Binder design against a cyanobacterial type I restriction enzyme R domain protein

The target is the type I restriction enzyme R protein N-terminal domain-containing protein from Cyanophyceae.

Target sequence: MTRPPILQPGTSYTFSKYFELTYAPADILAEFDFKYERKRLDLPRYVDKVNCLEFLTGYLQRNLTYVNPISETARREVLIAPTLLEICAETHAQLNIEYPVNVNEKLKGTFDYYINSDVGMLVVEAKQSDLGRGFTQLAVELIALDQWIESATPILYGAVTTG

Starting minibinder sequence: MYELYFVTLFKNKNGEKIIRLFDFKKSDLKELIYIIFTFEEFVVAEEDAEEFTVKNDDGDTVTFTVSDDN

Predicted complex (target, then binder):
Amino acid sequence: MTRPPILQPGTSYTFSKYFELTYAPADILAEFDFKYERKRLDLPRYVDKVNCLEFLTGYLQRNLTYVNPISETARREVLIAPTLLEICAETHAQLNIEYPVNVNEKLKGTFDYYINSDVGMLVVEAKQSDLGRGFTQLAVELIALDQWIESATPILYGAVTTG
Amino acid sequence: MYELYFVTLFKNKNGEKIIRLFDFKKSDLKELIYIIFTFEEFVVAEEDAEEFTVKNDDGDTVTFTVSDDN
């Protein structure tokens, strides 16, 4: 090497390692030949007509009388997983939890949640805080998924959330 | 209230690979993921659009507003 790379050659990186890196997200993504864009998105008030939401809302509200989901793990179990399962039931998709992926030395680890369906593929990462660093990890996870499923890449989706 | 970033990976019309981050003014994970999985045409066709309108099989529509953040 005639110059230091951002990612060290010969070093193994799991997805969660990217959360710890202090480089700008655009610089990390450029290592994989991806461009970074940031946009704002406003959601309209559609939600009162979503059929699965009455059941899900009632289920979550009842459960919150018995648990205070403060930790990342608790929020995953009490808030995030039930939400993803209800969506899978409505869309006939399958939920994978702690899904292992190994593309290469720089693209490996586990996805917290992975939903694969004919309409799209979604990776969800739960973080205690710092969604900016969570974005970097999630973005690299999507890059790994893109290589893993190979040609004719559709739009891939990701969300990073604190619950 | 969820705090949430939504991210897409796609190839634009010039063949460039893009990771696009969407900041939300409202954060509701269940609403967003439900829309993505039931409204098939989300973000597919409109690289420069300031609005996306998506439709489900029942004819319901949702319109998103997009603005540049650079």
């Amino acid at each position: 090497m005639t110059r230091p790379p951002i990612l060290q050659p010969g070093t193994s990186y799991t997805f969660s390692k990217y959360f710890e890196l202090t480089y700008a997200p655009a610089d990390i993504l450029a290592e994989f030949d991806f461009k970074y864009e940031r946009k704002r998105l406003d959601l309209p008030r559609y939600v009162d007509k979503v059929n699965c939401l009455e059941f899900l809302t009632g289920y979550l509200q009842r459960n919150l009388t018995y648990v205070n989901p403060i930790s990342e793990t608790a929020r995953r179990e009490v808030l995030i997983a039930p939400t993803l399962l209800e969506i899978c039931a409505e869309t006939h998709a399958q939920l994978n939890i702690e899904y292992p992926v190994n593309v290469n030395e720089k693209l490996k680890g586990t996805f917290d949640y992975y939903i694969n369906s004919d309409v799209g593929m979604l990776v969800v990462e739960a973080k205690q805080s710092d969604l900016g660093r969570g974005f970097t990890q999630l973005a690299v996870e999507l890059i790994a998924l893109d290589q893993w499923i190979e040609s004719a890449t559709p739009i891939l989706y990701g969300a990073v959330t604190t619950g | 209230m969820y705090e949430l970033y939504f991210v897409t990976l796609f190839k634009n019309k010039n063949g460039e690979k893009i990771i696009r981050l969407f900041d939300f003014k409202k954060s509701d994970l269940k609403e967003l993921i439900y829309i993505i999985f039931t409204f098939e045409e989300f973000v597919v066709a409109e690289e420069d659009a300031e609005e996306f309108t998506v439709k489900n099989d029942d004819g319901d529509t949702v319109t998103f507003t997009v603005s540049d953040d650079n």

All structures and binding effects described here come from prediction rather than experiment.

1. What does Y2H/K17Y/L21F/Y34R do to the starting binder? Predicted binding is reduced, so the start remains the parent sequence. The binder's second strand keeps its contacts at positions 17 and 21. H2 loses target L79 and G163, while R34, in the helix, trades contact with target C52 for a salt bridge to E90. The new charge pair may not repay the lost nonpolar contact.

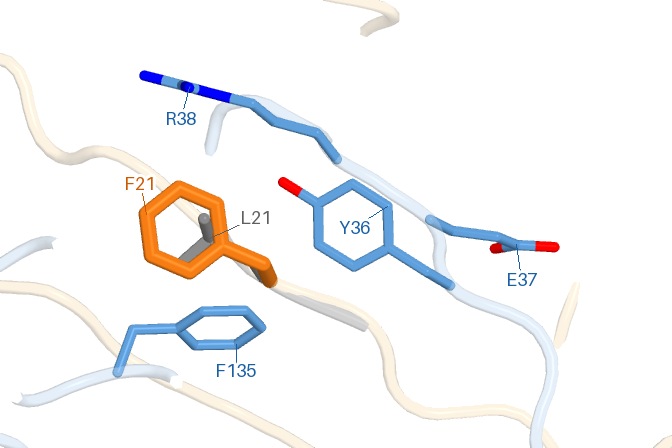
L21F is shown near target Y36, R38 and F135, with the old side chain gray, the new one orange and target residues blue. Each close-up shows one of several predicted models, with close polar atoms joined by dashes; the text goes by what most predictions agree on, which may be fewer bonds.

2. How does L9A/F24L/Y34F/S67E fare? Predicted binding is essentially unchanged, and the changes are dropped. In the first strand, A9 keeps target L142 and the backbone hydrogen bond to L156 but no longer reaches F34, I143 or D146. L24 loses target L43, and E67 approaches the like-charged target D42. These losses do not explain the even result.

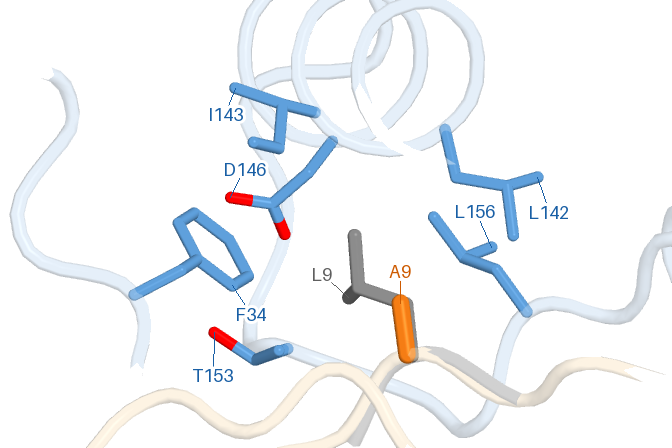
L9A is shown with target F34, L142, I143, D146 and L156.

3. What follows from Y2D/Y5E/E16K? Predicted affinity is higher, and this mutant becomes the parent sequence. E5, in the first strand, gives up target F135 but keeps L131 and its backbone bond to V160. Its negative charge may suit nearby target R38. D2 and K16 lose their predecessors' contacts, while binder K11 gains a salt bridge to target D146. No single change can be credited.

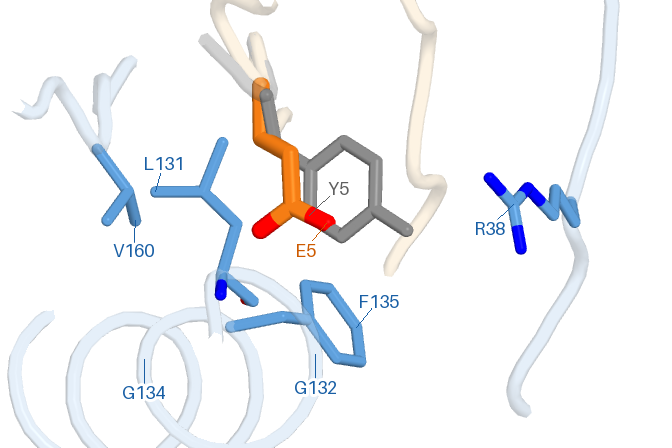
Y5E is shown with target R38, L131, F135 and V160.

4. What is the effect of F6Y/F10L/D68E/D69S? The calculation strongly disfavors it, finding no reliable binding arrangement. In the parent sequence, first-strand F6 lies against target L41 and Y157, F10 meets target P154, and D68 in the tail pairs with target K39. A hydroxyl at position 6 may suit its nonpolar surroundings poorly, but the cause is unresolved.

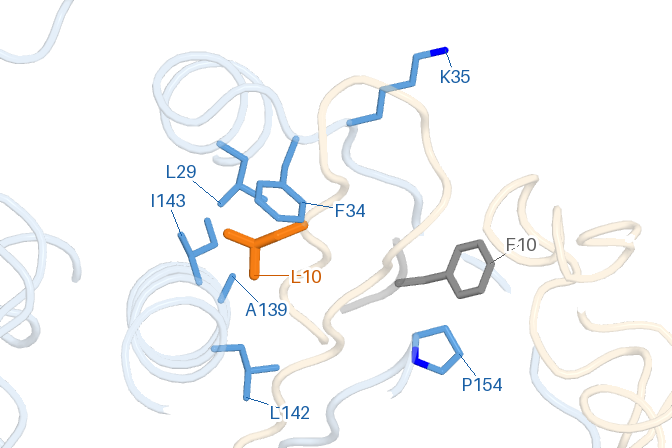
F10L is overlaid on the parent's pose, with target F34, I143 and P154 among the residues drawn.

5. How does the binder respond to F10H/K26R? The modelled interaction gets much weaker, and the parent sequence stays. The more polar H10 touches target I155 instead of P154. In the helix, K26 hydrogen-bonded to target T162, whereas R26 sits near target R45, where repulsion may contribute.

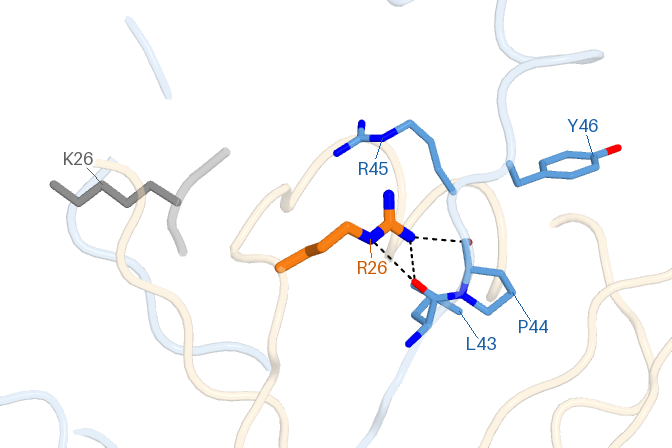
K26R is shown near target L43, P44, R45 and Y46, with the old binder overlaid on the new pose.

6. What happens with L4F/K17V/K30I? Predicted affinity is lower, so none of these is kept. First-strand F4 still touches target T161. V17 retains its backbone pairing with target K35 but loses D33, an acid that plausibly suited lysine. In the helix, I30 keeps target I87 and exchanges V50 for T83.

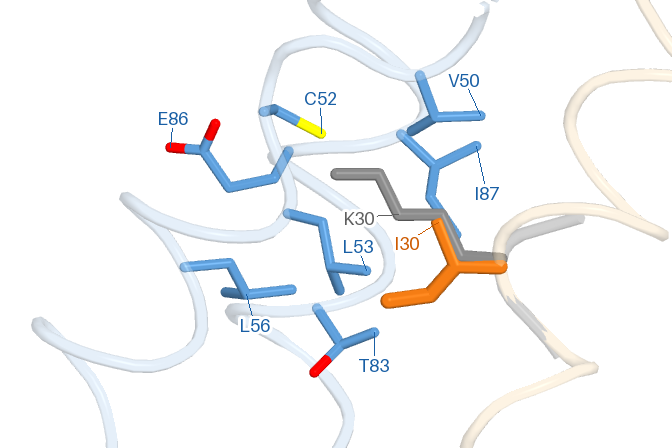
K30I is shown with target V50, L53, T83 and I87.

7. What does K30I/E31D/F42I/E50K bring? Predicted binding is improved, and the whole set is carried forward. I30 now lies against target L53 and I87, a nonpolar patch that should suit isoleucine. D31 and third-strand I42 only graze the target, and K50 makes no lasting contact. Since K30I also appears in mutant 6, its accompanying changes evidently matter.

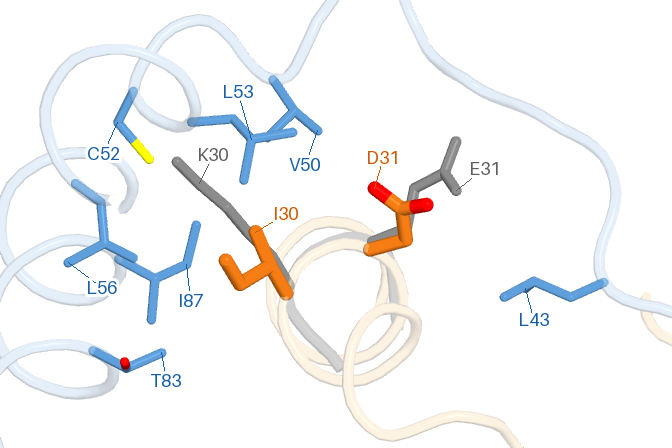
K30I and E31D are shown with target L43, V50, L53 and I87.

8. How does D2L/L9R/F39L/F64N compare? It is predicted to impair binding severely, with no dependable placement on the target, and is set aside. R9 brings a long, charged side chain to the largely nonpolar pocket of target F34, L142 and I143. The mutant also removes the binder rings that met target Y46 (F39) and target L41 and L43 (F64). Any of these could contribute.

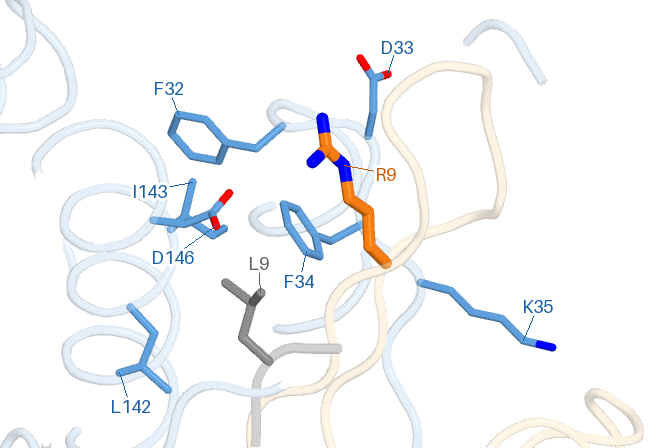
L9R is overlaid on the parent's pose near target F34, L142, I143 and D146.

9. What comes of L4F/I33L? The modelled interaction gets stronger, making this the parent sequence. F4 rests against target T161, which L4 only brushed, and helix residue L33 keeps target I87 and L122. Binder I19 also gains target I143. A closer fit is plausible, though neither change is tested alone and L4F is also part of mutant 6.

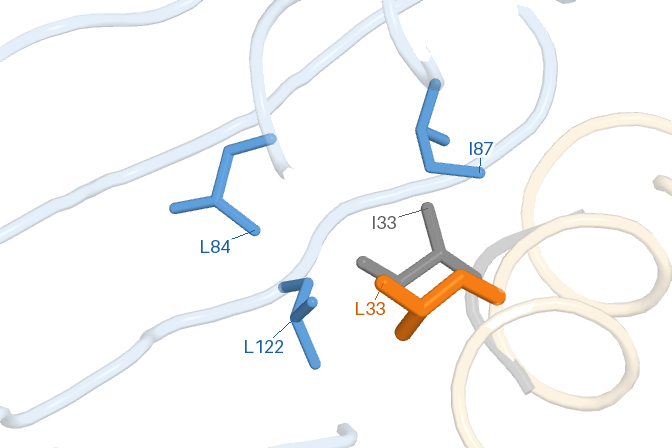
I33L is shown with target L84, I87 and L122.

10. Where does E5K/L9I/D28L/F52V lead? Predicted affinity is much lower, and the parent sequence is retained. K5 places a positive charge near target R38, probably an unfavorable pairing. The beta-branched I9 loses target I143, L28 in the helix leaves target L43, and the smaller V52 in the fourth strand no longer reaches target I155.

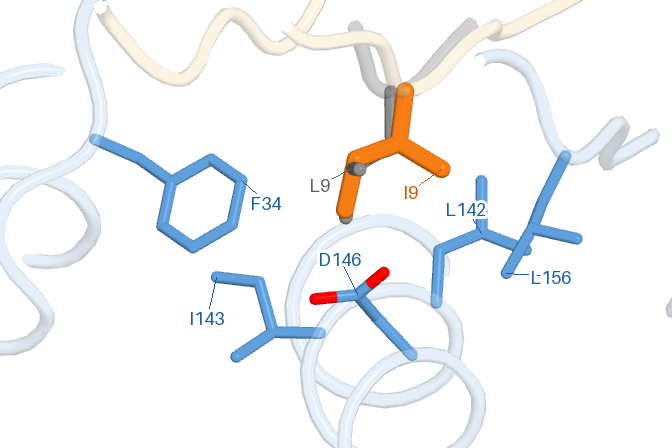
L9I is shown with target F34, L142, I143, D146 and L156.

11. What does I19K/L21F/F22P do in the binder's second strand? Predicted binding is greatly reduced, and the mutant is discarded. I19 filled a hydrophobic pocket formed by target L29, F34, F135, A139 and I143, whereas K19 touches only target E37. Positions 19 and 21 both lose their backbone hydrogen bonds to the target. Buried charge and proline, which lacks a backbone NH, could each disrupt this strand pairing.

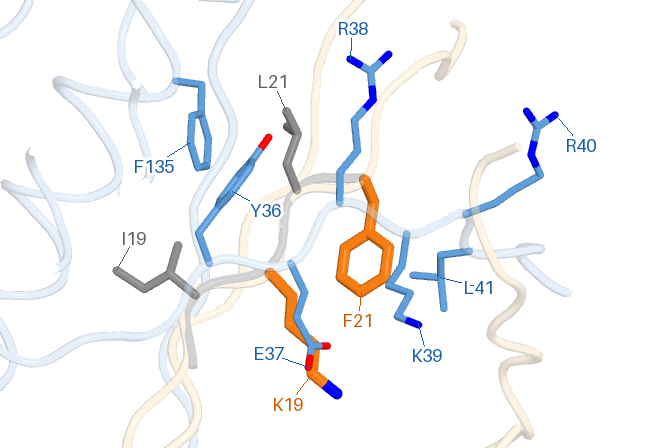
I19K and L21F are shown with target Y36, E37, R38, K39 and F135.

12. What is the result of I19K/S67T? The calculation strongly disfavors this pair and yields no trustworthy complex, so the parent sequence stands. S67, in the tail, bonded to target R40 through its backbone, which threonine could also do. Lysine in the hydrophobic site at position 19 is the likelier cause, consistent with mutant 11.

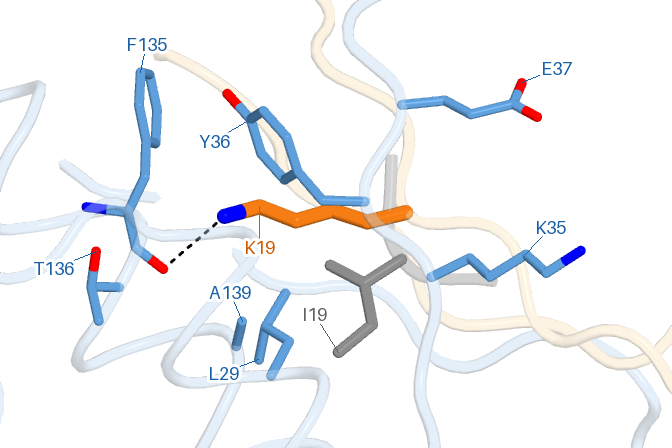
I19K is shown with target L29, Y36, F135 and A139.

13. How does F22P/Y34L perform? The modelled interaction is far weaker, and neither change is kept. P22 retains target L41 but loses K39 and R40, and neighboring binder D23 loses its salt bridge to target R38. In the helix, L34 exchanges target V50 and T91 for I87. Proline may distort the strand, although the lost ring at position 34 could also matter.

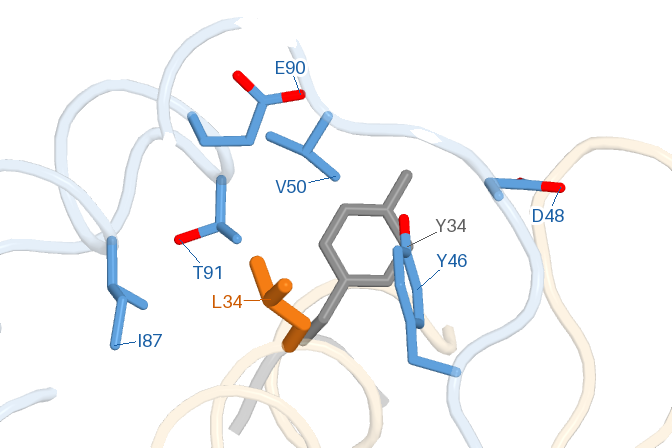
Y34L is shown with target Y46, V50, I87 and T91.

14. What about K26L/L32F/V66I? Predicted affinity falls sharply, leaving the parent sequence in place. In the helix, L26 loses a faint contact with target G163, while F32 reaches target L41 and Y157 as well as L43. I66 still touches target K39. Binder F6 loses target L41, so the added ring may crowd it out, but the contacts do not clearly explain so large a drop.

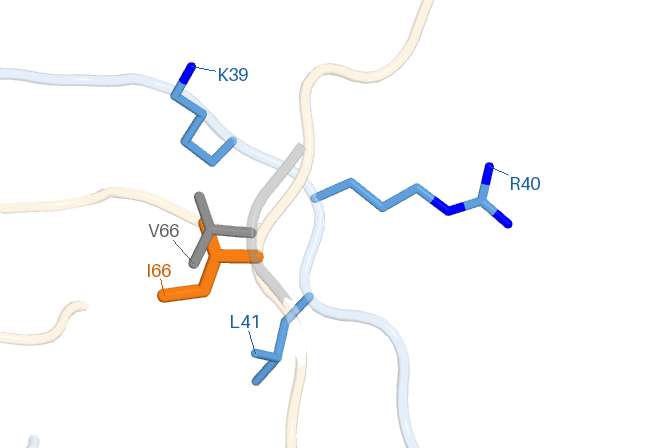
V66I is shown with target K39, R40 and L41.

15. What happens when F4L/E5Y/K16E/I42F restores these starting residues? Predicted binding is reduced, and the reversions are not adopted. Y5 regains target F135 and hydrogen-bonds to R38, but lacks glutamate's complementary charge. L4 again only brushes target T161, and F42 keeps target I155 while losing P154 and Y157. The result supports the parent's residues as a group.

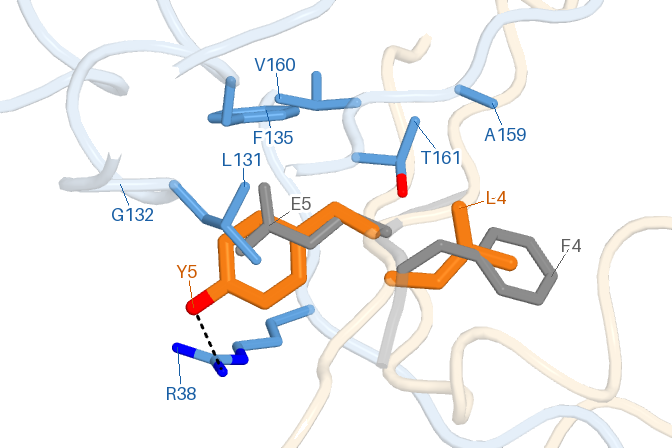
E5Y and F4L are shown with target R38, L131, F135 and T161.

16. How does F37L/V54Y/S67T affect the complex? The modelled interaction gets weaker, so the parent sequence remains. At the end of the helix, L37 keeps target T91, A93, I115 and L122 but trades G120 and M121 for S117. Fourth-strand Y54 adds a hydrogen bond to target Y157, and T67 preserves the backbone bond to target R40. Leucine may fill this pocket less well than phenylalanine.

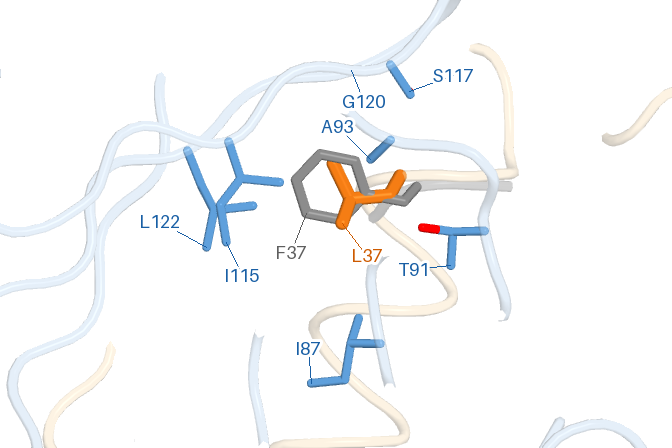
F37L is shown with target T91, A93, I115, S117 and L122.

17. What does E5R/F24Q/I36W produce? Predicted binding is greatly reduced, and the changes are dropped. R5 adds a hydrogen bond to the backbone of target L131 but, like K5, sits near the positive target R38. Polar Q24 only skims target L41 and L43, which F24 covered, while W36 in the helix still meets target Y157. Repulsion and lost hydrophobic contact are both plausible causes.

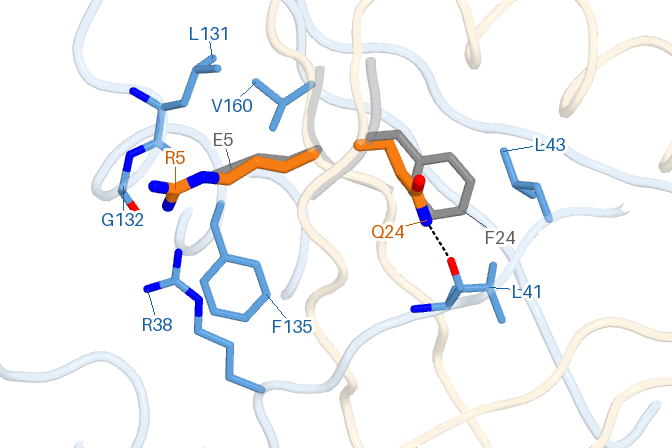
E5R and F24Q are shown with target R38, L41, L43 and L131.

The best design is mutant 9, which carries Y2D/L4F/Y5E/E16K/K30I/E31D/I33L/F42I/E50K. Its predicted binding is greatly improved over the start, and its interface is modelled with confidence.

Final sequence: MDEFEFVTLFKNKNGKKIIRLFDFKKSDLIDLLYIIFTFEEIVVAEEDAKEFTVKNDDGDTVTFTVSDDN

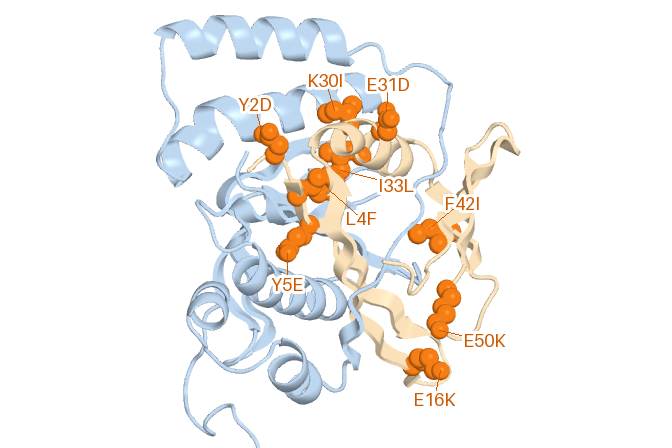
The final complex shows the target in pale blue, the binder in pale orange and side chains differing from the start as orange spheres.

The predictions favor a binder whose strands pair with the target's backbone: positions 5, 7 and 9 with target V160, G158 and L156, and positions 17, 19 and 21 with target K35, E37 and K39. They favor hydrophobic V7, L9 and I19 against the target helix bearing F135, L142 and I143, although one mutant tolerates alanine at 9. Position 5 does best with glutamate, near target R38.

In the binder's helix, the calculations favor nonpolar I30 and L33 against target I87, an aromatic residue at 34, and F37 in the pocket around target I115 and L122. Binder F24 and F64 cover target L41 and L43, with leucine also tolerated at 24.

Because the changes come in groups, individual preferences remain inferences. The predictions argue against positive charge at binder positions 5, 9 and 19, proline at 22, and polar replacements at 24 and 64.